Mutations in a nanobody against a PEP-CTERM sorting domain-containing protein

The starting design was a nanobody modelled against the strands and neighbouring loops of a PEP-CTERM sorting domain-containing protein from Gammaproteobacteria. All structures and outcomes here came from computational prediction, and none from an experiment.

Target sequence: MKTRRTTTTLFCAGLFWLFGFSAQAATVAYEDVRFLEDYGWFTDPFQVSEAGTYTATLTDMQFPAPFLELAMTVTTSTQKLGLEEYSGFFDFEATPGTQYYLNVFYHADHIPELNQHLGLAGFDIRRVDGVDDVTAVPLPGAGLLMGSALVAFAGISRRKRLPA

Starting nanobody: QVQLQESGGGLVQAGGSLRLSCAASGNTSGVFLKGWYRQAPGKEREFVASIFNSGRARYADSVKGRFTISRDNAKNTVYLQMNSLKPEDTAVYYCAVYALILGDIPSFSRYWGQGTQVTVSS

Predicted complex (target, then binder):
């Protein structure tokens, strides 16, 4: 008896389409999420399709535990364009036709339950348009986005006025 | 080339404290992931602590709460304050940094100091 399969499929498809369309804010040059074991480094080549300012973002997902050491740099064969130690980001300029490298050093922590050194990290390189890359997509709460900014400012002011 | 010189080791009774220093010289502008490692007799070199360019630090579980890493950028020096020392902290302590080596295949080079002996007597 399988009468509930058809109902779930319809709503899941709608949500999937909405999420997919909301990702048109910036050109993605590199995106990966990776489990990393023990310690080491890797280098991945990439190129860009558009000239401009790009943001490289390093994220320690802190799963199963935070990394002991983690760093990311973007280079060409002759230049270092940026470096971030641990979670963070930096901007760099890139042009089409140039070969770039994402270079990552890592040292994962020991996970006693697994008897293994393991960590999960994310790596993202995307173009910054000079226009806001979050509001290029109307979210199902477009008024919430503007309202949230005002509430955030009011919340900060309210926090200052509350004695405790 | 970057060169690292540790100092501050010695003999101390359990429960005591020591402060290690690591002075960096040469071309220090391109180094990253400054940290301390240690090697006990008959064991592999192990991570102790690291300090990131933001000032945030990470510690091995065995030293957390007892050791504090810090730095003085004006002196190109990294410190390790070791409190509540235990006999199992006995080791040669090494300062370490990494540098990126550019080329057709980028790579990382790790630089070590010569090490400083810490001996904790029971």
């Amino acid at each position: 008896m399988k009468t509930r399969r058809t109902t779930t499929t319809l709503f899941c498809a709608g949500l999937f389409w909405l999420f997919g369309f909301s990702a048109q804010a910036a050109t993605v040059a590199y995106e990966d999420v990776r489990f990393l074991e023990d310690y080491g480094w890797f280098t991945d080549p990439f190129q860009v399709s558009e000239a401009g300012t790009y943001t490289a973002t390093l994220t320690d997902m802190q799963f199963p535990a935070p990394f002991l050491e983690l760093a990311m740099t973007v280079t060409t064969s002759t230049q270092k364009l940026g470096l971030e130690e641990y979670s963070g980001f930096f901007d760099f300029e890139a042009t089409p036709g140039t070969q770039y490298y994402l270079n990552v050093f890592y040292h994962a922590d020991h996970i006693p339950e697994l008897n293994q050194h393991l960590g999960l990290a994310g790596f993202d390189i995307r173009r910054v348009d000079g226009v806001d890359d979050v509001t290029a997509v109307p979210l199902p709460g477009a008024g919430l986005l503007m309202g949230s900014a005002l509430v955030a400012f009011a919340g900060i002011s309210r926090r200052k006025r509350l004695p405790a | 080339q970057v060169q690292l010189q540790e100092s501050g080791g010695g003999l101390v009774q359990a429960g005591g404290s020591l402060r290690l220093s690591c002075a960096a010289s040469g071309n220090t502008s391109g180094v990253f992931l400054k940290g301390w490692y240690r090697q006990a007799p008959g064991k592999e070199r192990e991570f102790v602590a690291s300090i990131f360019n933001s000032g945030r630090a990470r510690y091995a579980d065995s030293v957390k709460g007892r050791f504090t890493i810090s730095r003085d950028n004006a002196k190109n020096t990294v410190y390790l304050q070791m409190n509540s020392l235990k006999p199992e902290d006995t080791a040669v302590y090494y300062c370490a940094v990494y540098a990126l080596i550019l080329g057709d295949i980028p790579s990382f080079s790790r630089y070590w100091g010569q090490g400083t002996q810490v001996t904790v007597s029971s």

Numbering is sequential along each chain and follows no antibody scheme. In CDR3, Phe108 rested on a largely aromatic target patch including Trp41 and Phe105, while Leu102 and Gly103 reached the target loop around Ser77. Phe32 and Leu33 of CDR1 covered target Ala71 and its surroundings. CDR2 faced target Glu85 and Tyr86, and framework residues Tyr37 and Phe47 met target Glu69. Each variant was made from the baseline, the best design up to that point, and compared with it.

Variant 1. G30Q replaced a CDR1 glycine that only grazed target Lys80. The mutation was predicted to be neutral, and the baseline stood. Gln30 hydrogen-bonded to Lys80, but such a bond at the rim probably gains little over bonds to water.

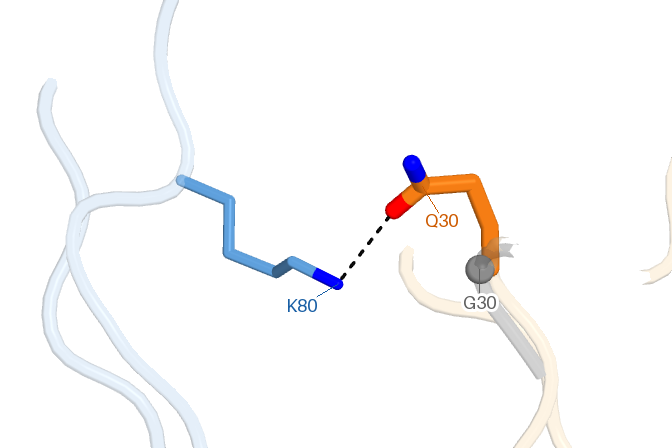
G30Q beside target Lys80, with the old side chain in gray, the new one in orange and target residues in blue. Throughout, dashed lines are the polar contacts of just the one model drawn; the text follows the consensus of the predictions, so the two can differ.

Variant 2. L33I/S50D changed Leu33 in CDR1, which lay against target Glu69, Ala71, Glu85 and Phe105, and Ser50 in CDR2, which hydrogen-bonded to the target Leu68 backbone. The pair was predicted to impair binding and was dropped. Neither new residue kept a lasting contact, and binder Phe47 lost its hold on target Leu68, Glu69 and His107. An aspartate near Glu69 may have been repelled, or the branched isoleucine may have fitted poorly.

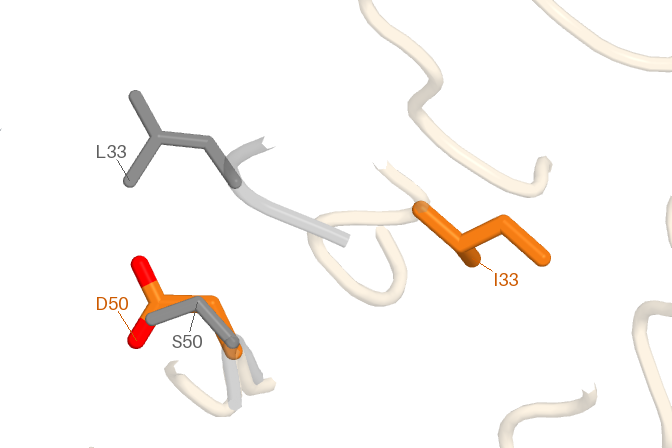
L33I/S50D, with the old binder laid onto the new pose and no target residue close enough to draw.

Variant 3. F52Y/P106Y altered Phe52 in CDR2, which touched target Glu69, Glu85 and Tyr86, and Pro106 in CDR3, which touched target Tyr101 and Asn103. By the model this variant was less likely to bind, so it was not kept. Tyr52 hydrogen-bonded to the target Leu70 backbone, while Tyr106 lay against a different patch, target Thr75, Thr78, Gln79 and Lys80. Exchanging a rigid proline for a large ring may have reshaped CDR3, though the two effects could not be separated.

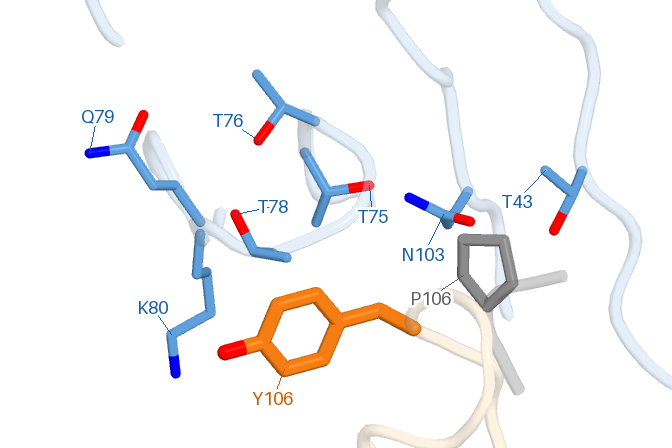
P106Y among target Thr43, Thr75, Thr78, Gln79, Lys80 and Asn103.

Variant 4. Y98E put an acid in place of a CDR3 tyrosine that leaned on target Phe105. It was predicted to be beneficial and became the baseline. Glu98 still touched Phe105, and binder Arg110 gained a salt bridge to target Glu69, although binder Ser50 lost its bond to the target Leu68 backbone. The benefit may have been indirect, with the slimmer, negative side chain making room for Arg110 or helping to orient it.

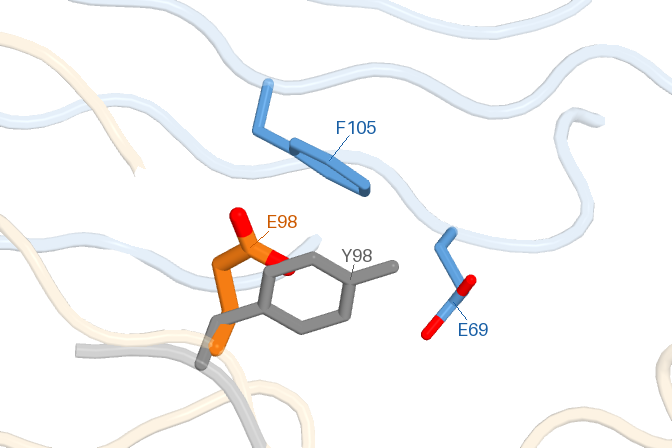
Y98E with target Glu69 and Phe105.

Variant 5. S29Q lengthened a CDR1 serine that had no persistent contact with the target. Predicted binding was essentially unchanged, and the mutation was left out. Gln29 did not engage the target either, as would be expected of a position outside the interface.

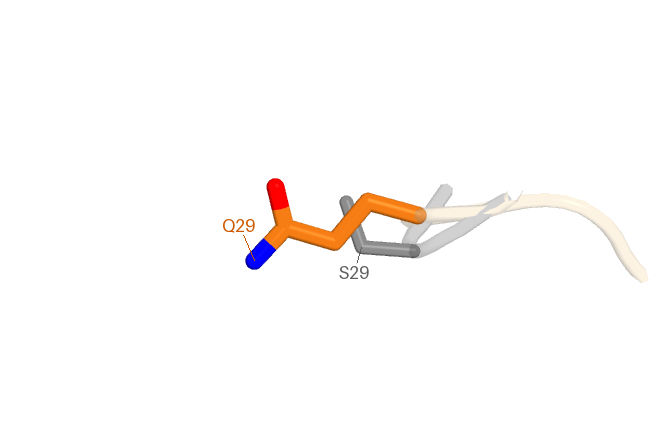
S29Q, with no target residue near enough to be shown.

Variant 6. R56T shortened a CDR2 arginine that by then only brushed target Tyr86. The model predicted improved binding, and the mutation joined Y98E in the baseline. Thr56 hydrogen-bonded to target Glu85 and sat against both it and Tyr86. A short hydroxyl side chain probably suited this close approach better than a long, flexible one, even though arginine carried the charge opposite to Glu85.

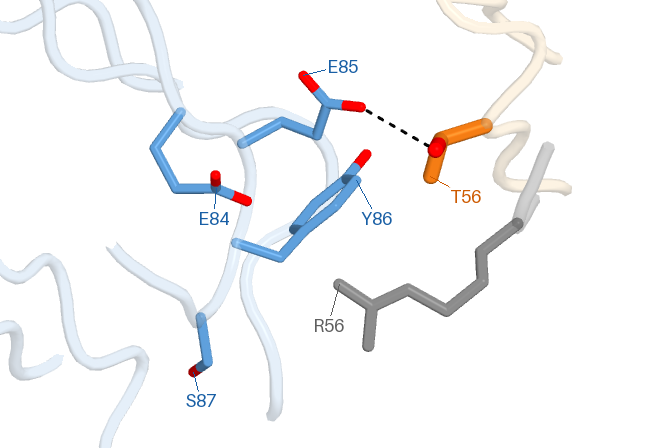
R56T beside target Glu84, Glu85, Tyr86 and Ser87.

Variant 7. F108Y added a hydroxyl to the CDR3 ring nestled among target Trp41, Asn103, Val104 and Phe105. This was predicted to be strongly deleterious and was rejected. Tyr108 kept those neighbours and even hydrogen-bonded to the Asn103 backbone, so the contacts alone did not explain the result. The site may have been too tight for the extra atom, or burying a hydroxyl may have cost more than the bond returned.

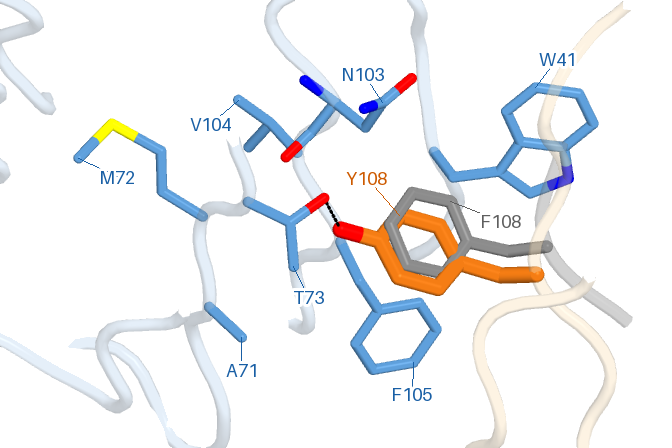
F108Y surrounded by target Trp41, Ala71, Thr73, Asn103, Val104 and Phe105.

Variant 8. F52Y/S54G changed two CDR2 residues: Phe52, now against target Ala71, Glu85 and Tyr86, and Ser54, hydrogen-bonded to target Glu85. The pair came out neutral in the prediction, leaving the baseline in place. Tyr52 again bonded to the target Leu70 backbone, and Gly54 reached Glu85 through its own backbone, apparently standing in for the lost hydroxyl. That tyrosine was tolerated here pointed toward P106Y as the problem in variant 3, although the baselines differed.

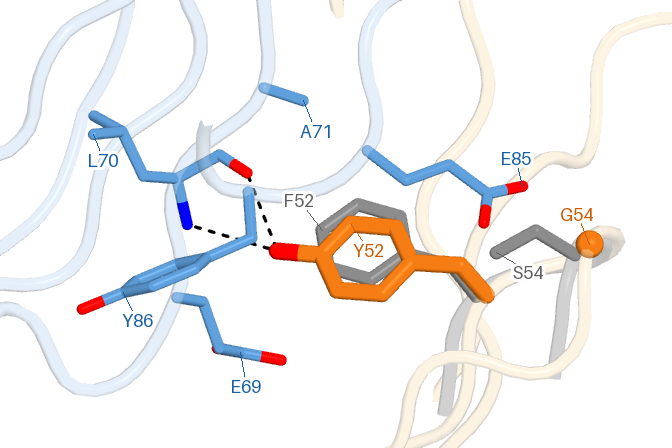
F52Y/S54G with target Glu69, Leu70, Ala71, Glu85 and Tyr86.

Variant 9. F52E/S107L replaced the same Phe52, along with CDR3 Ser107, which touched target Trp41. The variant was far less likely to bind, by the model, and was discarded. Leu107 stayed on Trp41. Glu52 still met target Glu85 and Tyr86 but came close to the like charge of target Glu84, and CDR3 lost contacts with target Lys80 and Thr43. Trading an aromatic ring for an acid beside an acidic stretch was the likelier cause.

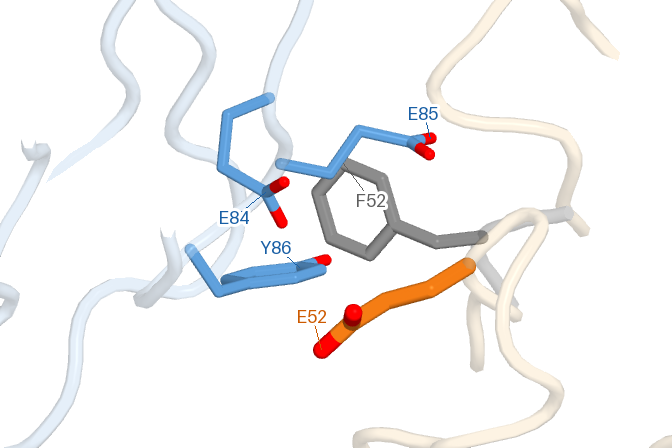
F52E near target Glu84, Glu85 and Tyr86, with the old binder laid onto the new pose.

Variant 10. S50G/G103E removed the Ser50 side chain, by now hydrogen-bonded to target Glu69, and added one to Gly103, whose backbone bonded to that of target Ser77. No appreciable change in binding was predicted, and neither mutation was retained. Gly50 and Glu103 made only glancing contact with those partners, suggesting that neither bond was essential.

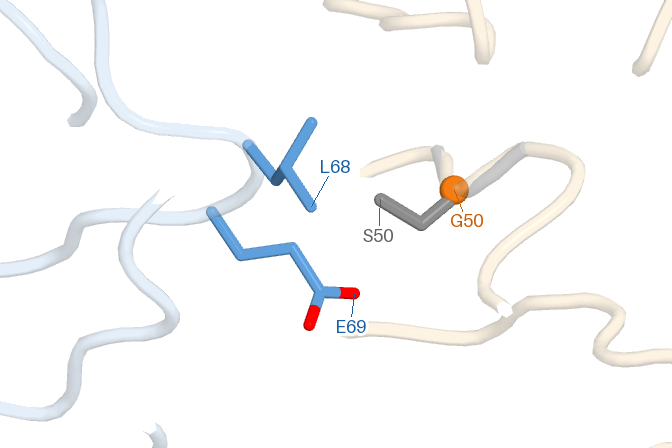
S50G next to target Leu68 and Glu69.

Variant 11. F32V/S107L shrank Phe32, which covered target Ala71, Leu83 and Phe105, and enlarged Ser107 on target Trp41. Together they were predicted to improve binding, and both entered the baseline. Val32 kept Leu83 and Phe105, and Leu107 lay on Trp41. Binder Phe52 now reached target Phe105 and binder Glu98 reached target Tyr39, while binder Tyr37 parted from target His107. Valine may have let its neighbours settle closer, and leucine offered the tryptophan more nonpolar surface, but neither was tested alone. The result also strengthened the case against F52E in variant 9.

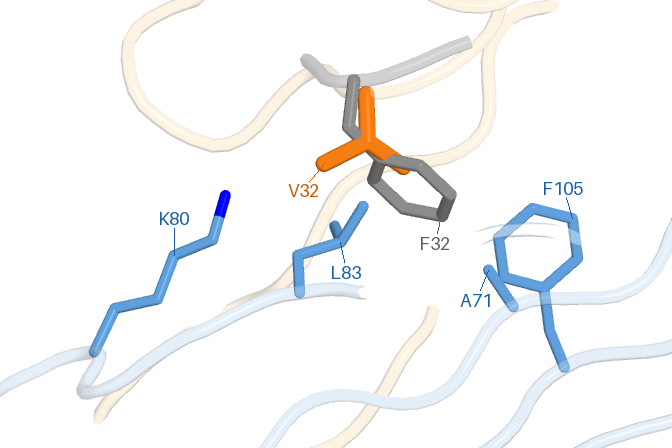
F32V with target Ala71, Lys80, Leu83 and Phe105.

Variant 12. L102N/R110K changed Leu102, which rested on target Thr75, Thr78 and Gln79, and Arg110, which lay along target Tyr39 and paired with target Glu69. Predicted binding was severely impaired, so the baseline held. Asn102 had no stable target contact, and Lys110 kept the salt bridge but left Tyr39. The loss of leucine's nonpolar surface, of arginine's flat guanidinium group, or of both could have been responsible.

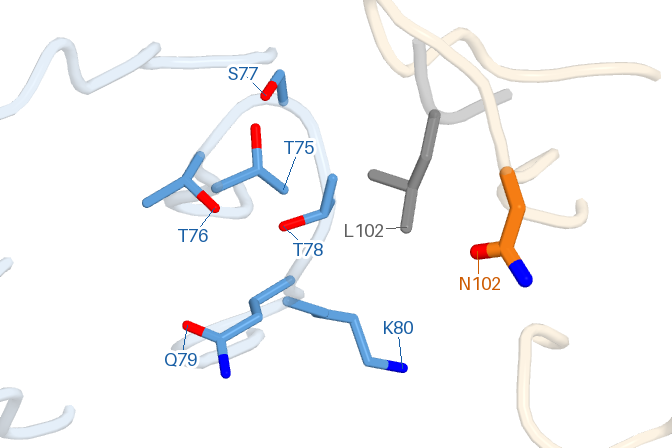
L102N beside the target stretch from Thr75 to Lys80.

Variant 13. S109T added a methyl group to a CDR3 serine that skimmed target Tyr39. The model rated it neutral, and it was not adopted. Thr109 made the same faint contact, so the methyl apparently found nothing useful to cover.

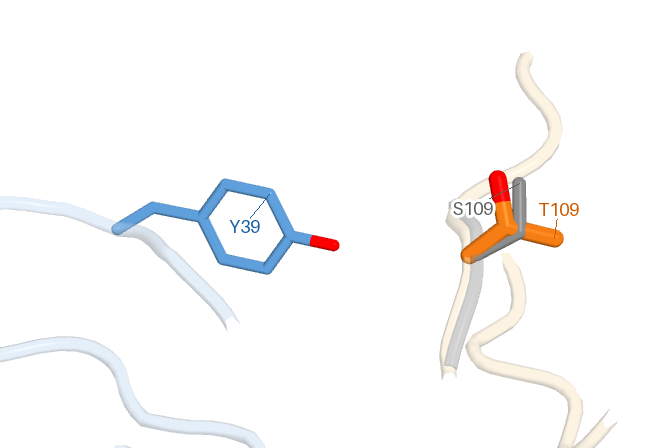
S109T near target Tyr39.

Variant 14. G103S gave a small side chain to the glycine that was hydrogen-bonded to target Ser77, backbone to backbone. The variant was about as likely to bind as the baseline, by the model, and glycine stayed. Ser103 preserved the bond, and binder Phe108 gained a backbone bond to target Trp41. Together with variant 10, this suggested that the position could accept a side chain without profiting from it.

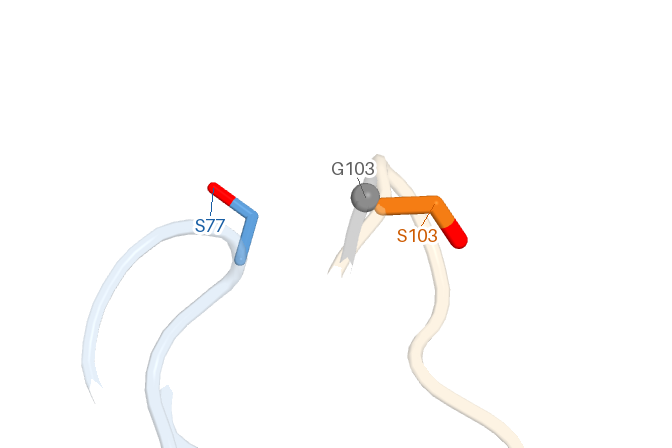
G103S next to target Ser77.

Variant 15. S54T/L107I introduced beta-branched residues at Ser54, hydrogen-bonded to target Glu85, and at Leu107, against target Trp41. The predicted effect was neutral, and the baseline was unchanged. Thr54 kept the bond with some added contact, and Ile107 remained on Trp41. Both sites seemed to tolerate a new shape with similar chemistry.

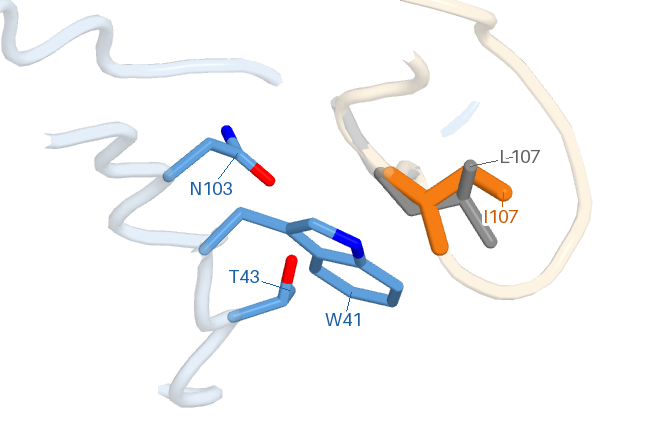
L107I with target Trp41, Thr43 and Asn103.

Variant 16. E98D/R110K shortened Glu98, which hydrogen-bonded to target Tyr39 and touched target Phe105, and replaced Arg110, the partner of target Tyr39 and Glu69. The combination was predicted to be highly deleterious and was set aside. Asp98 lost its hold on the target, while Lys110 lost the salt bridge and merely grazed target Trp41. Both charges were conserved, so reach and shape probably mattered. R110K was shared with variant 12, which made it suspect, but it was never isolated.

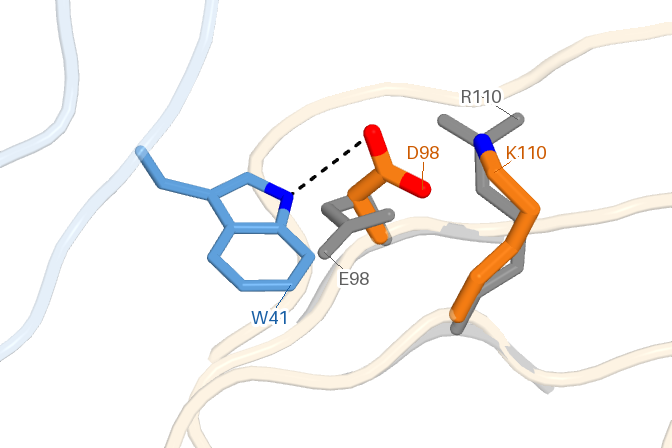
E98D/R110K near target Trp41, with the old binder laid onto the new pose.

Variant 17. V32F/R58K restored phenylalanine at Val32, which touched target Leu83 and Phe105, and changed Arg58 in CDR2, which bonded to the target Phe67 backbone and lay against target Tyr86. The pair was predicted to impair binding and was not carried forward. Both new residues kept those contacts, but binder Phe52 lost target Phe105 and binder Glu98 lost its packing against target Tyr39. This reversed gains seen in variant 11, consistent with a bulky ring at position 32 crowding its neighbours, although R58K may have contributed.

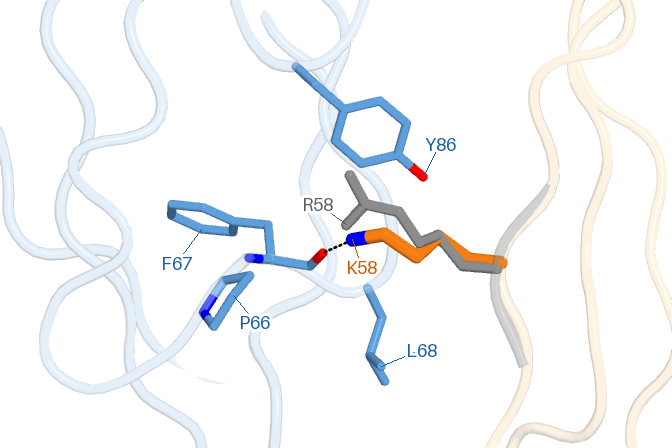
R58K with target Pro66, Phe67, Leu68 and Tyr86.

The best design overall was variant 11, carrying F32V/R56T/Y98E/S107L. By the model it was far more likely to bind than the starting design, and its interface was predicted with confidence.

Final nanobody: QVQLQESGGGLVQAGGSLRLSCAASGNTSGVVLKGWYRQAPGKEREFVASIFNSGTARYADSVKGRFTISRDNAKNTVYLQMNSLKPEDTAVYYCAVEALILGDIPLFSRYWGQGTQVTVSS

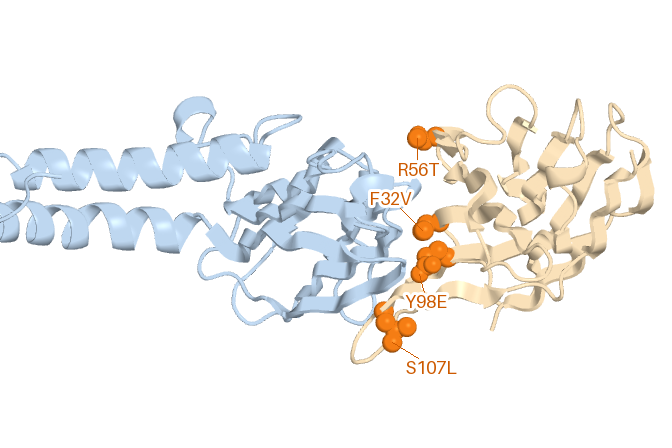
The whole final complex, with the target in pale blue, the binder in pale orange and the side chains that differ from the start as orange spheres.

For this target, the predictions favored nonpolar cover of the strand surface, flanked by well-placed polar groups. Target Trp41, Asn103, Val104 and Phe105 called for phenylalanine at binder position 108, with leucine or isoleucine at 107 alongside. The best design also placed a compact valine at 32 over target Leu83 and Phe105, and leucines at 33 and 102 against target Phe105 and the Thr75 to Gln79 stretch, respectively. Around target Tyr39 and Glu69, the favored binder residues were Glu98 and Arg110. At target Glu85 and Tyr86, they were an aromatic ring at 52 and a threonine at 56. Binder positions 29, 30, 54, 103 and 109 accepted the substitutions tried with no predicted gain.

The clearest thing to avoid was tyrosine at binder position 108. The predictions also weighed against acids at 50 or 52 near the target's glutamates, isoleucine at 33, a large ring at 32 or 106, asparagine at 102, aspartate at 98, and lysine at 58 or 110, though all of that evidence came from paired mutations. Neither an added hydrogen bond nor a conserved charge was enough on its own to make a variant more likely to bind in the model.